A phenylalanine in a loop near the C-terminus stands out at this binding site, with a tyrosine beside it and a helical surface nearby. The target was a Rap1a immunity protein domain-containing protein from Gammaproteobacteria, and the binder was a 65-residue miniprotein. All structures and outcomes here reflect how a computational model saw the interface, and none was measured at the bench.

Target sequence: MSILSRVIGTRKIFIVSLLWTLSASLPAQDVQGNYNVMGLGNNSCSAYVHEHAAHAAYYLSWLAGYMTAYNYTQEDTYSIFSETKNVMQIETWLLDYCKFNGEETFEQATKSLIRNMKYFRIRSKE

Starting binder: MTLLEIADEVVPSASPEVFEAMKELSWEFGGRPLPESDLKRIAAYAKAGKPKELVELHEEIKRAA

Predicted starting complex, target first:
Amino acid sequence: MSILSRVIGTRKIFIVSLLWTLSASLPAQDVQGNYNVMGLGNNSCSAYVHEHAAHAAYYLSWLAGYMTAYNYTQEDTYSIFSETKNVMQIETWLLDYCKFNGEETFEQATKSLIRNMKYFRIRSKE
Amino acid sequence: MTLLEIADEVVPSASPEVFEAMKELSWEFGGRPLPESDLKRIAAYAKAGKPKELVELHEEIKRAA
Repeated sequence: MSILSRVIGTRKIFIVSLLWTLSASLPAQDVQGNYNVMGLGNNSCSAYVHEHAAHAAYYLSWLAGYMTAYNYTQEDTYSIFSETKNVMQIETWLLDYCKFNGEETFEQATKSLIRNMKYFRIRSKE
Repeated sequence: MTLLEIADEVVPSASPEVFEAMKELSWEFGGRPLPESDLKRIAAYAKAGKPKELVELHEEIKRAA
């Protein structure tokens, strides 16, 4: 058996193993990377800023559902917000973001909040 | 550069005190732009492991806003 035959055989096994691990770990959207945003998450940041005074509870309820799904689906995550007891901090953060990003959706603002806070998440209930 | 990029770089290996200081900065300023000079100072203190300086800088930026 030549050295070349062993290298070729080993490379094929490595490629198959790598493909299996990549496929098993990727989250799914449609095949083009699209997904539907339901409810108030599809409203613009501009709408959120204008409506916040009258409709804050509706946006917070949407946010709570989104964050629960995040906590449930993400590995090593008990809660995305280590200090989420203070609703006013969450609202201030999102209002600030949305004032500078009025064309984005509320769901996009929520994703940005998650990216900014993920390193500070509570990993375990204990 | 952004506060998120600074946090991505420094938080995984940060001391507990730098971790907490960066968390407070991210909650207060993560949703809005900061001057580049403030961001450079935050990065320098975080990389140098200087949590007291980060806390003082946080209060300085807050007063300027």

Every target residue named below is numbered above 80, so lower numbers belong to the binder. Initially, binder helix 1 lay against R115, N116 and the aromatic pair, Y119 and F120. Helix 2 also met that pair and reached the target's helices, while the following loop ran past D96, Y97 and F100. Each mutant was made from the incumbent, the best design so far, and compared with it.

The first substitution was L4->V, in helix 1, where leucine rested against R115 and N116. Predicted binding was improved, and the mutant became the incumbent. Valine touched the same residues, so the contacts did not explain the gain, though a shorter side chain may have fitted more comfortably.

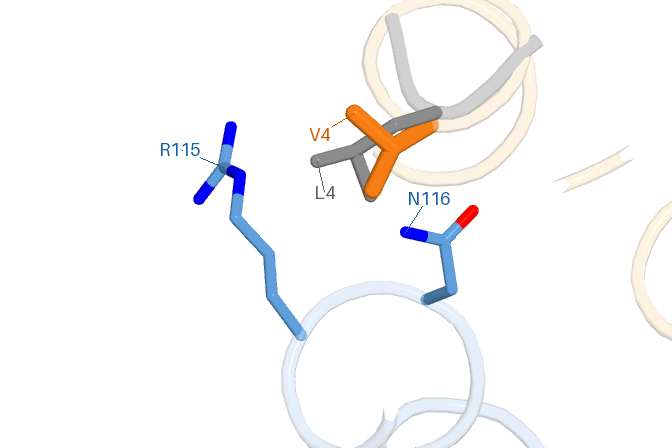
L4->V beside R115 and N116, with the old side chain in gray, the new one in orange and target residues in blue. The close-ups each come from a single predicted structure, whose polar contacts are dashed; only those that persist from model to model count as bonds in the text.

V4->I added a carbon to the side chain facing R115 and N116. This mutant scored below the incumbent. Isoleucine kept both partners and shares valine's branching near the backbone, which suggested that size mattered more than branching.

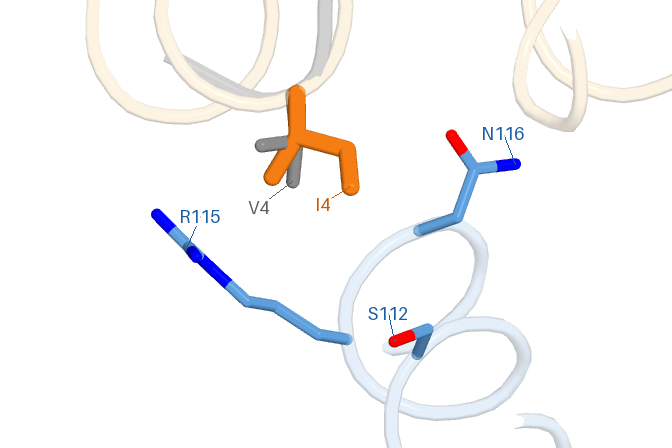
V4->I with target S112, R115 and N116.

In helix 2, K23->E reversed the charge of a residue lying against F120. The mutant came out ahead in the prediction and was carried forward. Glutamate kept the F120 contact and formed a salt bridge with K85, while S26 gained contact with M117. An acid plausibly suited the neighborhood of K85 better than another lysine did.

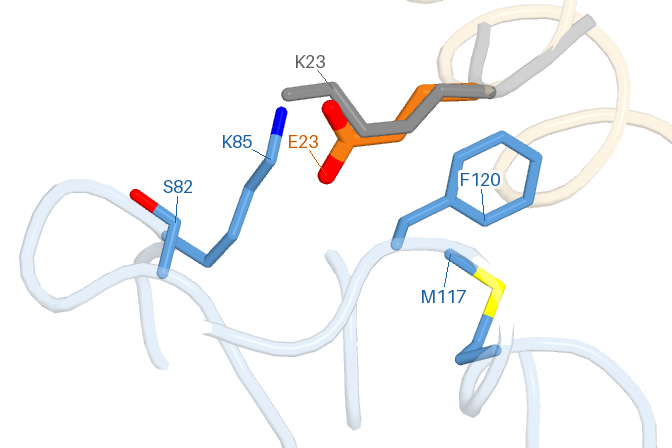
K23->E with target S82, K85, M117 and F120.

G31->H put a side chain on the loop glycine, whose backbone was hydrogen-bonded to that of Y97. It was predicted to weaken binding. Histidine touched W93 and hydrogen-bonded to D96, but the Y97 bond disappeared, as did the backbone hydrogen bond from S26 to W93. The new contacts apparently could not repay those losses.

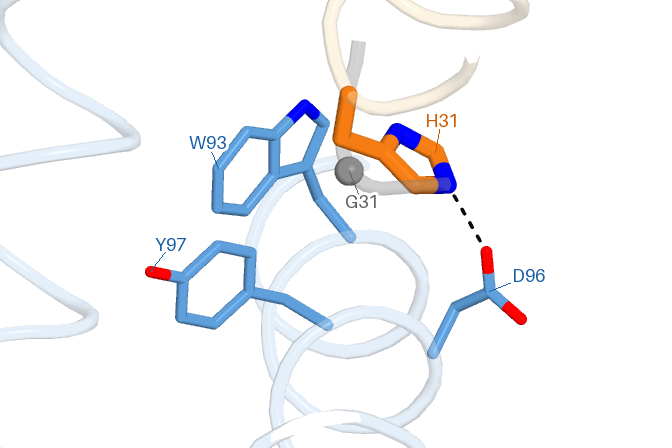
G31->H with target W93, D96 and Y97.

D8->N/S26->D changed both helices. D8 had hydrogen-bonded to Y119, and S26 had touched M117 and F120 besides bonding to W93. Predicted binding was greatly reduced, and the binder could not be placed reliably. A charge among those nonpolar side chains could have been costly, but the two substitutions were not tested separately.

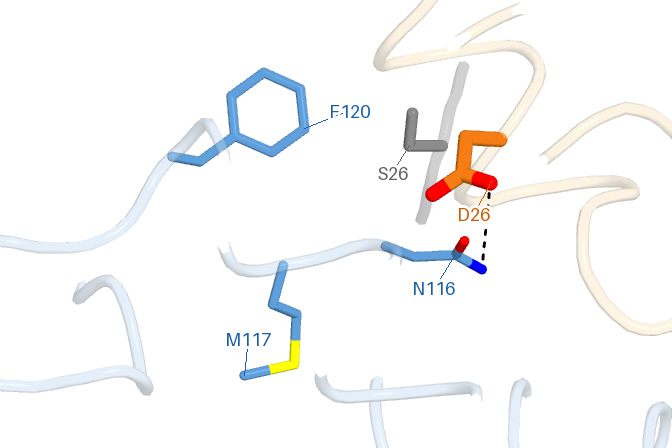
The S26->D substitution with target N116, M117 and F120.

S26->F/G31->M enlarged the small residues that made the backbone hydrogen bonds with W93 and Y97. The pair was predicted to be deleterious. F26 spread across N116, M117, Y119 and F120, with a backbone bond to N116, and M31 touched W93. Both original bonds were gone, however, and helix 1 lost contacts, perhaps because the added bulk shifted the binder.

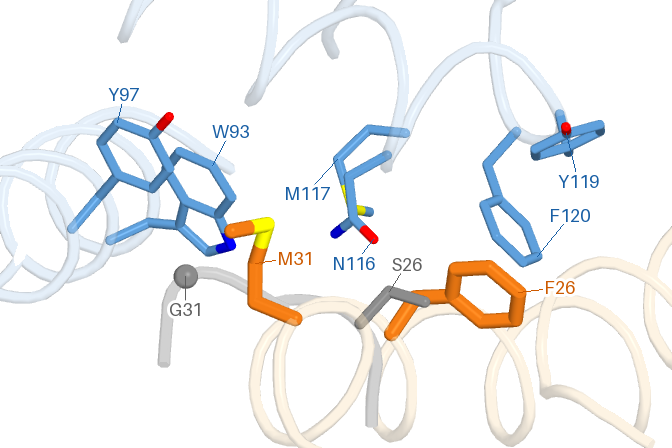
S26->F/G31->M with target W93, Y97, N116, M117, Y119 and F120.

V4->L/A7->F restored leucine beside R115 and N116 and replaced an alanine that touched Y119. The mutant scored far below the incumbent. L4 reached only R115, and F7 met F120, which V11 and M22 no longer touched. The new ring may have displaced them, although leucine had already fared worse than valine and may have shared the blame.

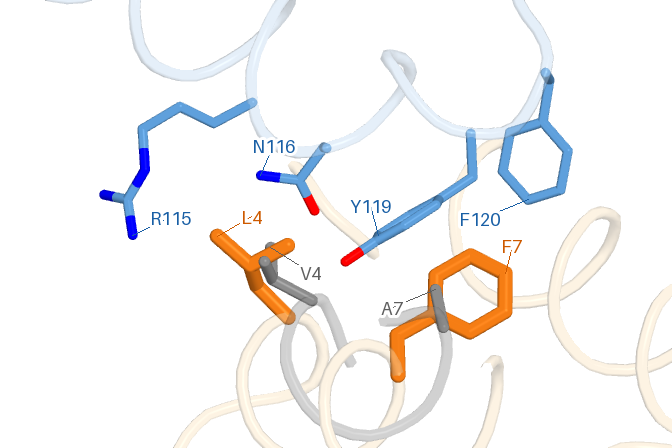
V4->L/A7->F with target R115, N116, Y119 and F120.

A7->S/E24->Y altered the same alanine by Y119, along with a helix 2 glutamate that formed a salt bridge with K85. Together they were predicted to strengthen binding, and both entered the incumbent. S7 stayed against Y119, while Y24 found no consistent partner. Elsewhere, D8 gained a salt bridge with R115, P12 touched Y119, and W27 exchanged K85 for N86. A small repositioning may have helped, but neither substitution could be credited alone.

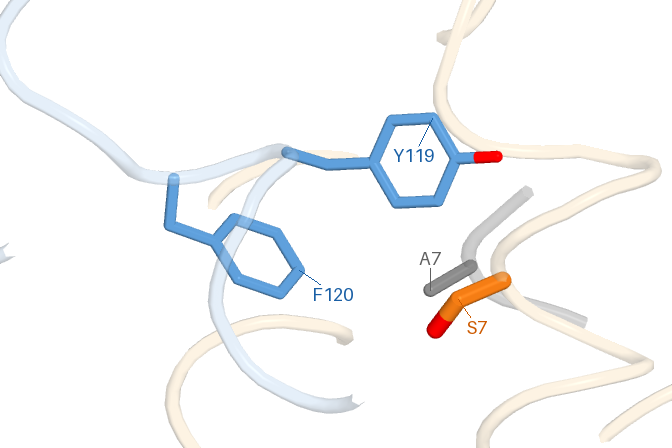
The A7->S substitution with target Y119 and F120.

V4->F/E23->A placed a ring where valine met R115 and N116, and trimmed the glutamate, which by now touched only F120. The mutant came out far behind in the prediction, with no dependable binding arrangement. Crowding at position 4 would fit the earlier mutants, though removing the glutamate could also have been responsible.

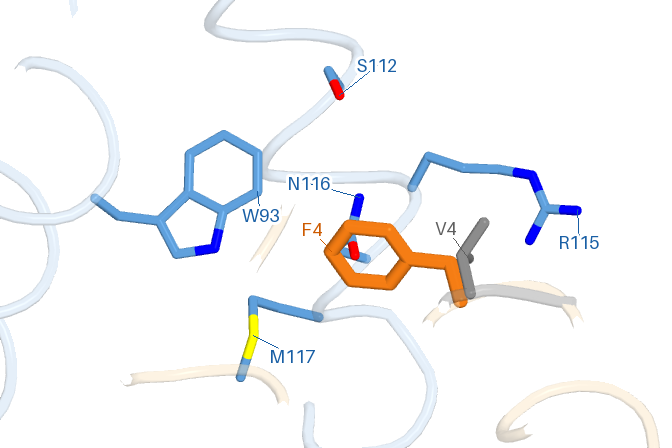
The V4->F substitution overlaid on the incumbent's pose, with target W93, S112, R115, N116 and M117.

D8->M/F19->I replaced the aspartate bonded to R115 and Y119 and a helix 2 phenylalanine lying against Y119 and F120. Predicted binding was essentially unchanged, and the incumbent stayed. M8 touched Y119 without either polar bond, I19 kept only F120, and E23 gained a hydrogen bond to S82. The lost interactions seemed dispensable, unless gains elsewhere offset them.

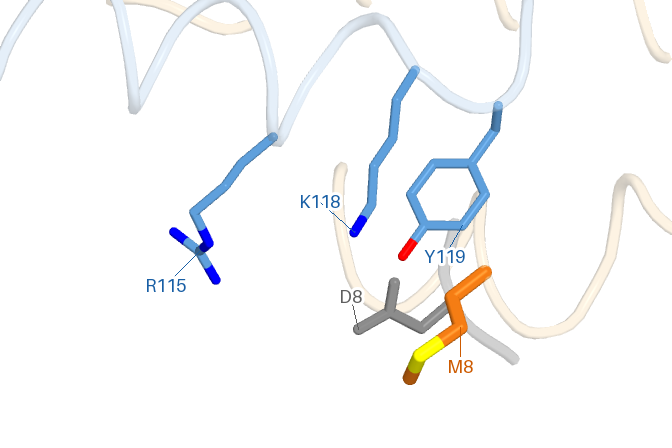
The D8->M substitution with target R115, K118 and Y119.

E23->D shortened the acid beside F120 by one carbon. This was predicted to be strongly deleterious. Aspartate still touched F120, but contacts of S7 with Y119, S26 with M117 and W27 with N86 were lost. Charge alone was evidently insufficient, and glutamate's reach or its greater preference for helices may have mattered.

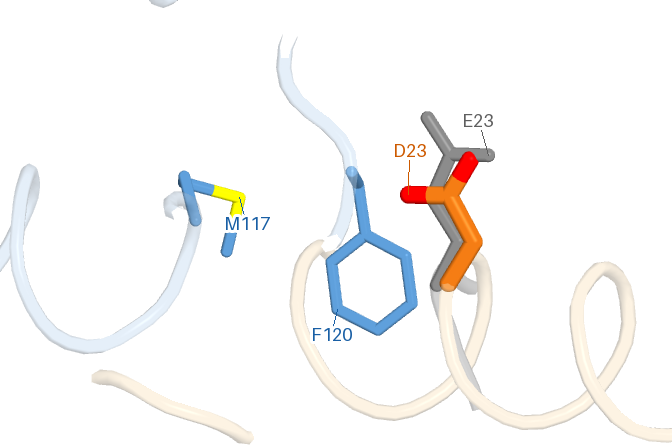
E23->D with target M117 and F120.

V4->E introduced an acid where valine touched R115 and N116. It scored below the incumbent. E4 formed a salt bridge with R115 but left N116, and D8 lost its own bridge to that arginine. The mutant thus seemed to trade one ion pair for another while giving up valine's compact fit.

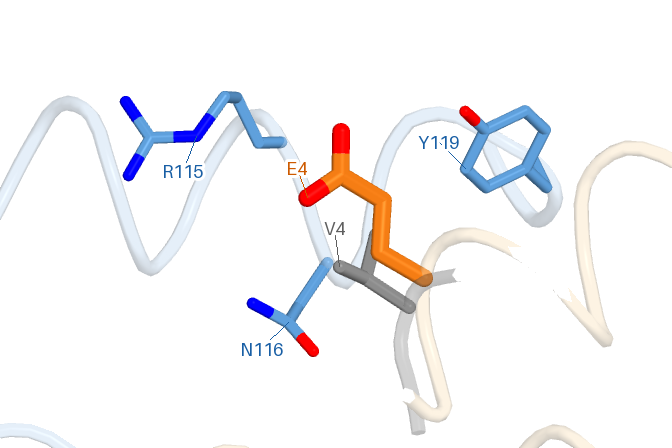
V4->E with target R115, N116 and Y119.

G31->L gave the loop a hydrophobic side chain at the point where its backbone bonded to Y97. Predicted binding was sharply reduced. Leucine touched W93, D96 and Y97, yet the backbone bond was lost, and distant D8 lost its bonds to R115 and Y119. As with histidine and methionine, a side chain here probably prevented the close approach that glycine allowed.

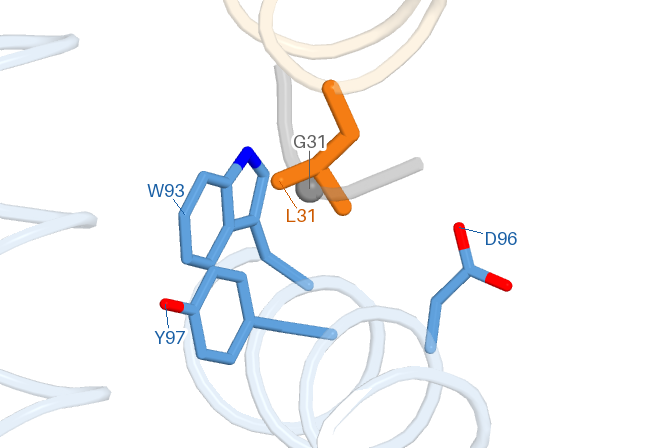
G31->L with target W93, D96 and Y97.

W27->L shrank the helix 2 tryptophan nestled among F81, N86, Q89, I90, L113 and M117. The mutant came out far behind in the prediction. Leucine reached only Q89 and M117, and probably left much of this largely hydrophobic pocket unfilled.

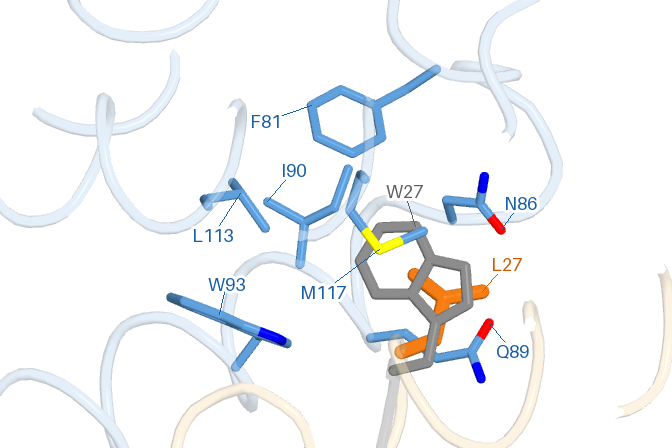
W27->L with target F81, N86, Q89, I90, W93, L113 and M117.

M22->E put a charge on a helix 2 residue whose sole target partner was F120. It was predicted to weaken binding severely, and the binder's position became uncertain. Burying a carboxylate against a phenyl ring costs it water without offering a polar partner, which was a likely cause.

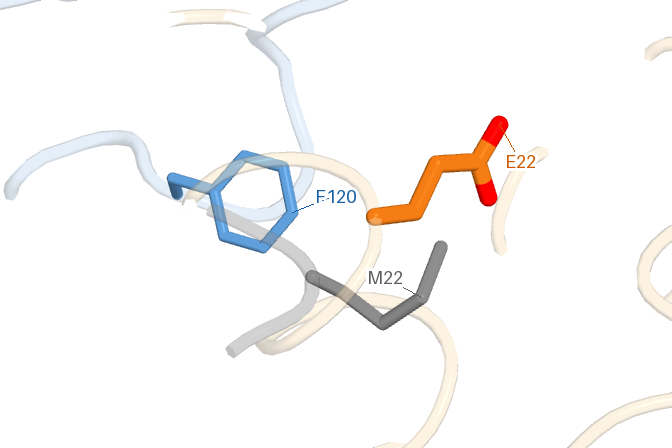
M22->E overlaid on the incumbent's pose, with target F120.

D8->P placed proline in helix 1, in place of the aspartate bonded to R115 and Y119. This mutant scored far below the incumbent. Proline touched Y119 but made neither bond. Since the methionine mutant had tolerated that same loss, the likelier problem was the backbone, as proline lacks the amide hydrogen that a helix needs.

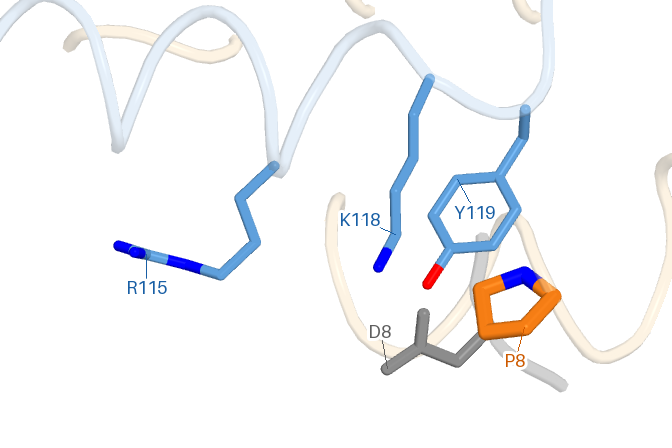
D8->P with target R115, K118 and Y119.

M22->Y offered F120 an aromatic neighbor in place of methionine. Predicted binding was reduced. Tyrosine kept the contact and R32 gained a salt bridge with D96, but V11 lost F120, and D8 lost both its bridge to R115 and its packing against Y119. The rigid ring may have crowded a space that flexible methionine fitted.

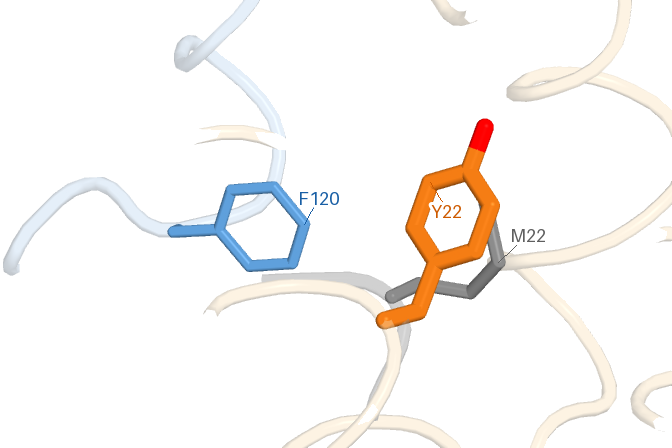
M22->Y with target F120.

D8->Q exchanged the acid bonded to R115 and Y119 for a longer, uncharged amide. The substitution was predicted to be neutral and was not kept. Glutamine rested against Y119 without either bond, supporting the inference that these polar interactions contributed little.

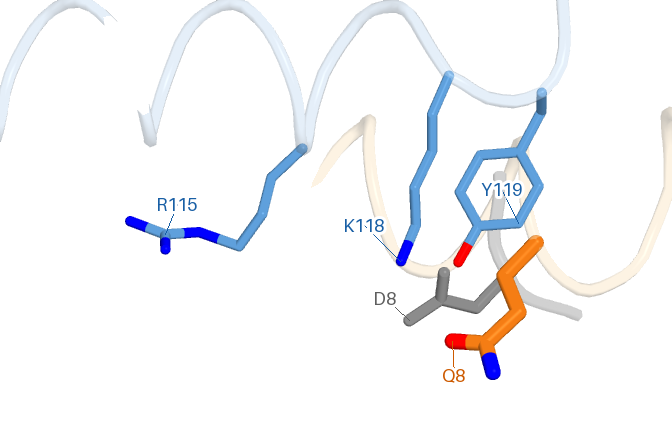
D8->Q with target R115, K118 and Y119.

E23->L made the side chain beside F120 hydrophobic. It was predicted to be highly deleterious. Leucine retained F120, but D8 lost its salt bridge, P12 left Y119, and S26 traded M117 for F120. Lysine, aspartate and leucine had all touched F120 yet fared worse than glutamate, so both length and charge probably counted, though the contacts did not show exactly how.

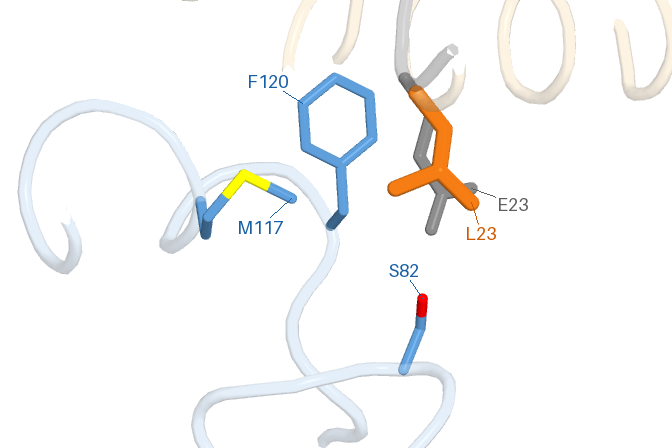
E23->L with target S82, M117 and F120.

The best design overall carried L4->V/A7->S/K23->E/E24->Y. It scored far above the starting binder, and its interface was predicted with confidence.

Final binder: MTLVEISDEVVPSASPEVFEAMEYLSWEFGGRPLPESDLKRIAAYAKAGKPKELVELHEEIKRAA

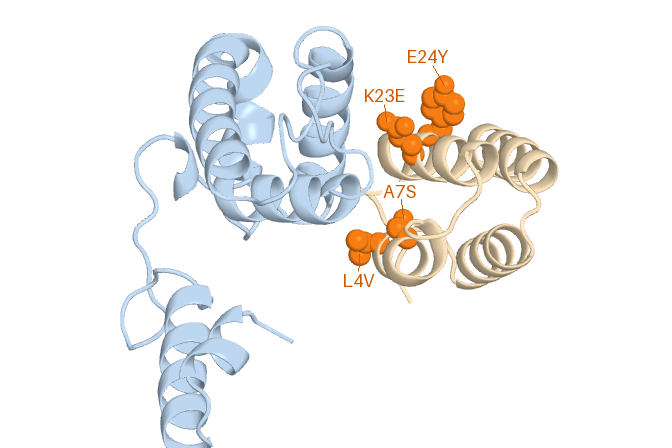
The final complex, with the target in pale blue, the binder in pale orange and side chains that differ from the start as orange spheres.

Against this target, the predictions favor a tryptophan at binder position 27 to fill the pocket around F81, I90, L113 and M117. They also favor close, mostly nonpolar cover for Y119 and F120, supplied by V11, P12, F19 and M22, with flexible methionine preferred at 22 over an acid or a ring. Compact valine suits position 4 beside R115 and N116, glutamate suits 23 beside F120, and glycine at 31 preserves the backbone bond to Y97. Small residues at 7 and 26 look safest, and S7 with Y24 was favored, but those positions were changed only in paired substitutions.

Position 8 appears tolerant, accepting glutamine and, alongside I19, methionine, but not proline. The changes to avoid are shrinking W27, placing charge at 22, shortening E23 or making it hydrophobic, and adding bulk at 4 or 31. New contacts or salt bridges often failed to improve predicted binding when the existing fit was disturbed.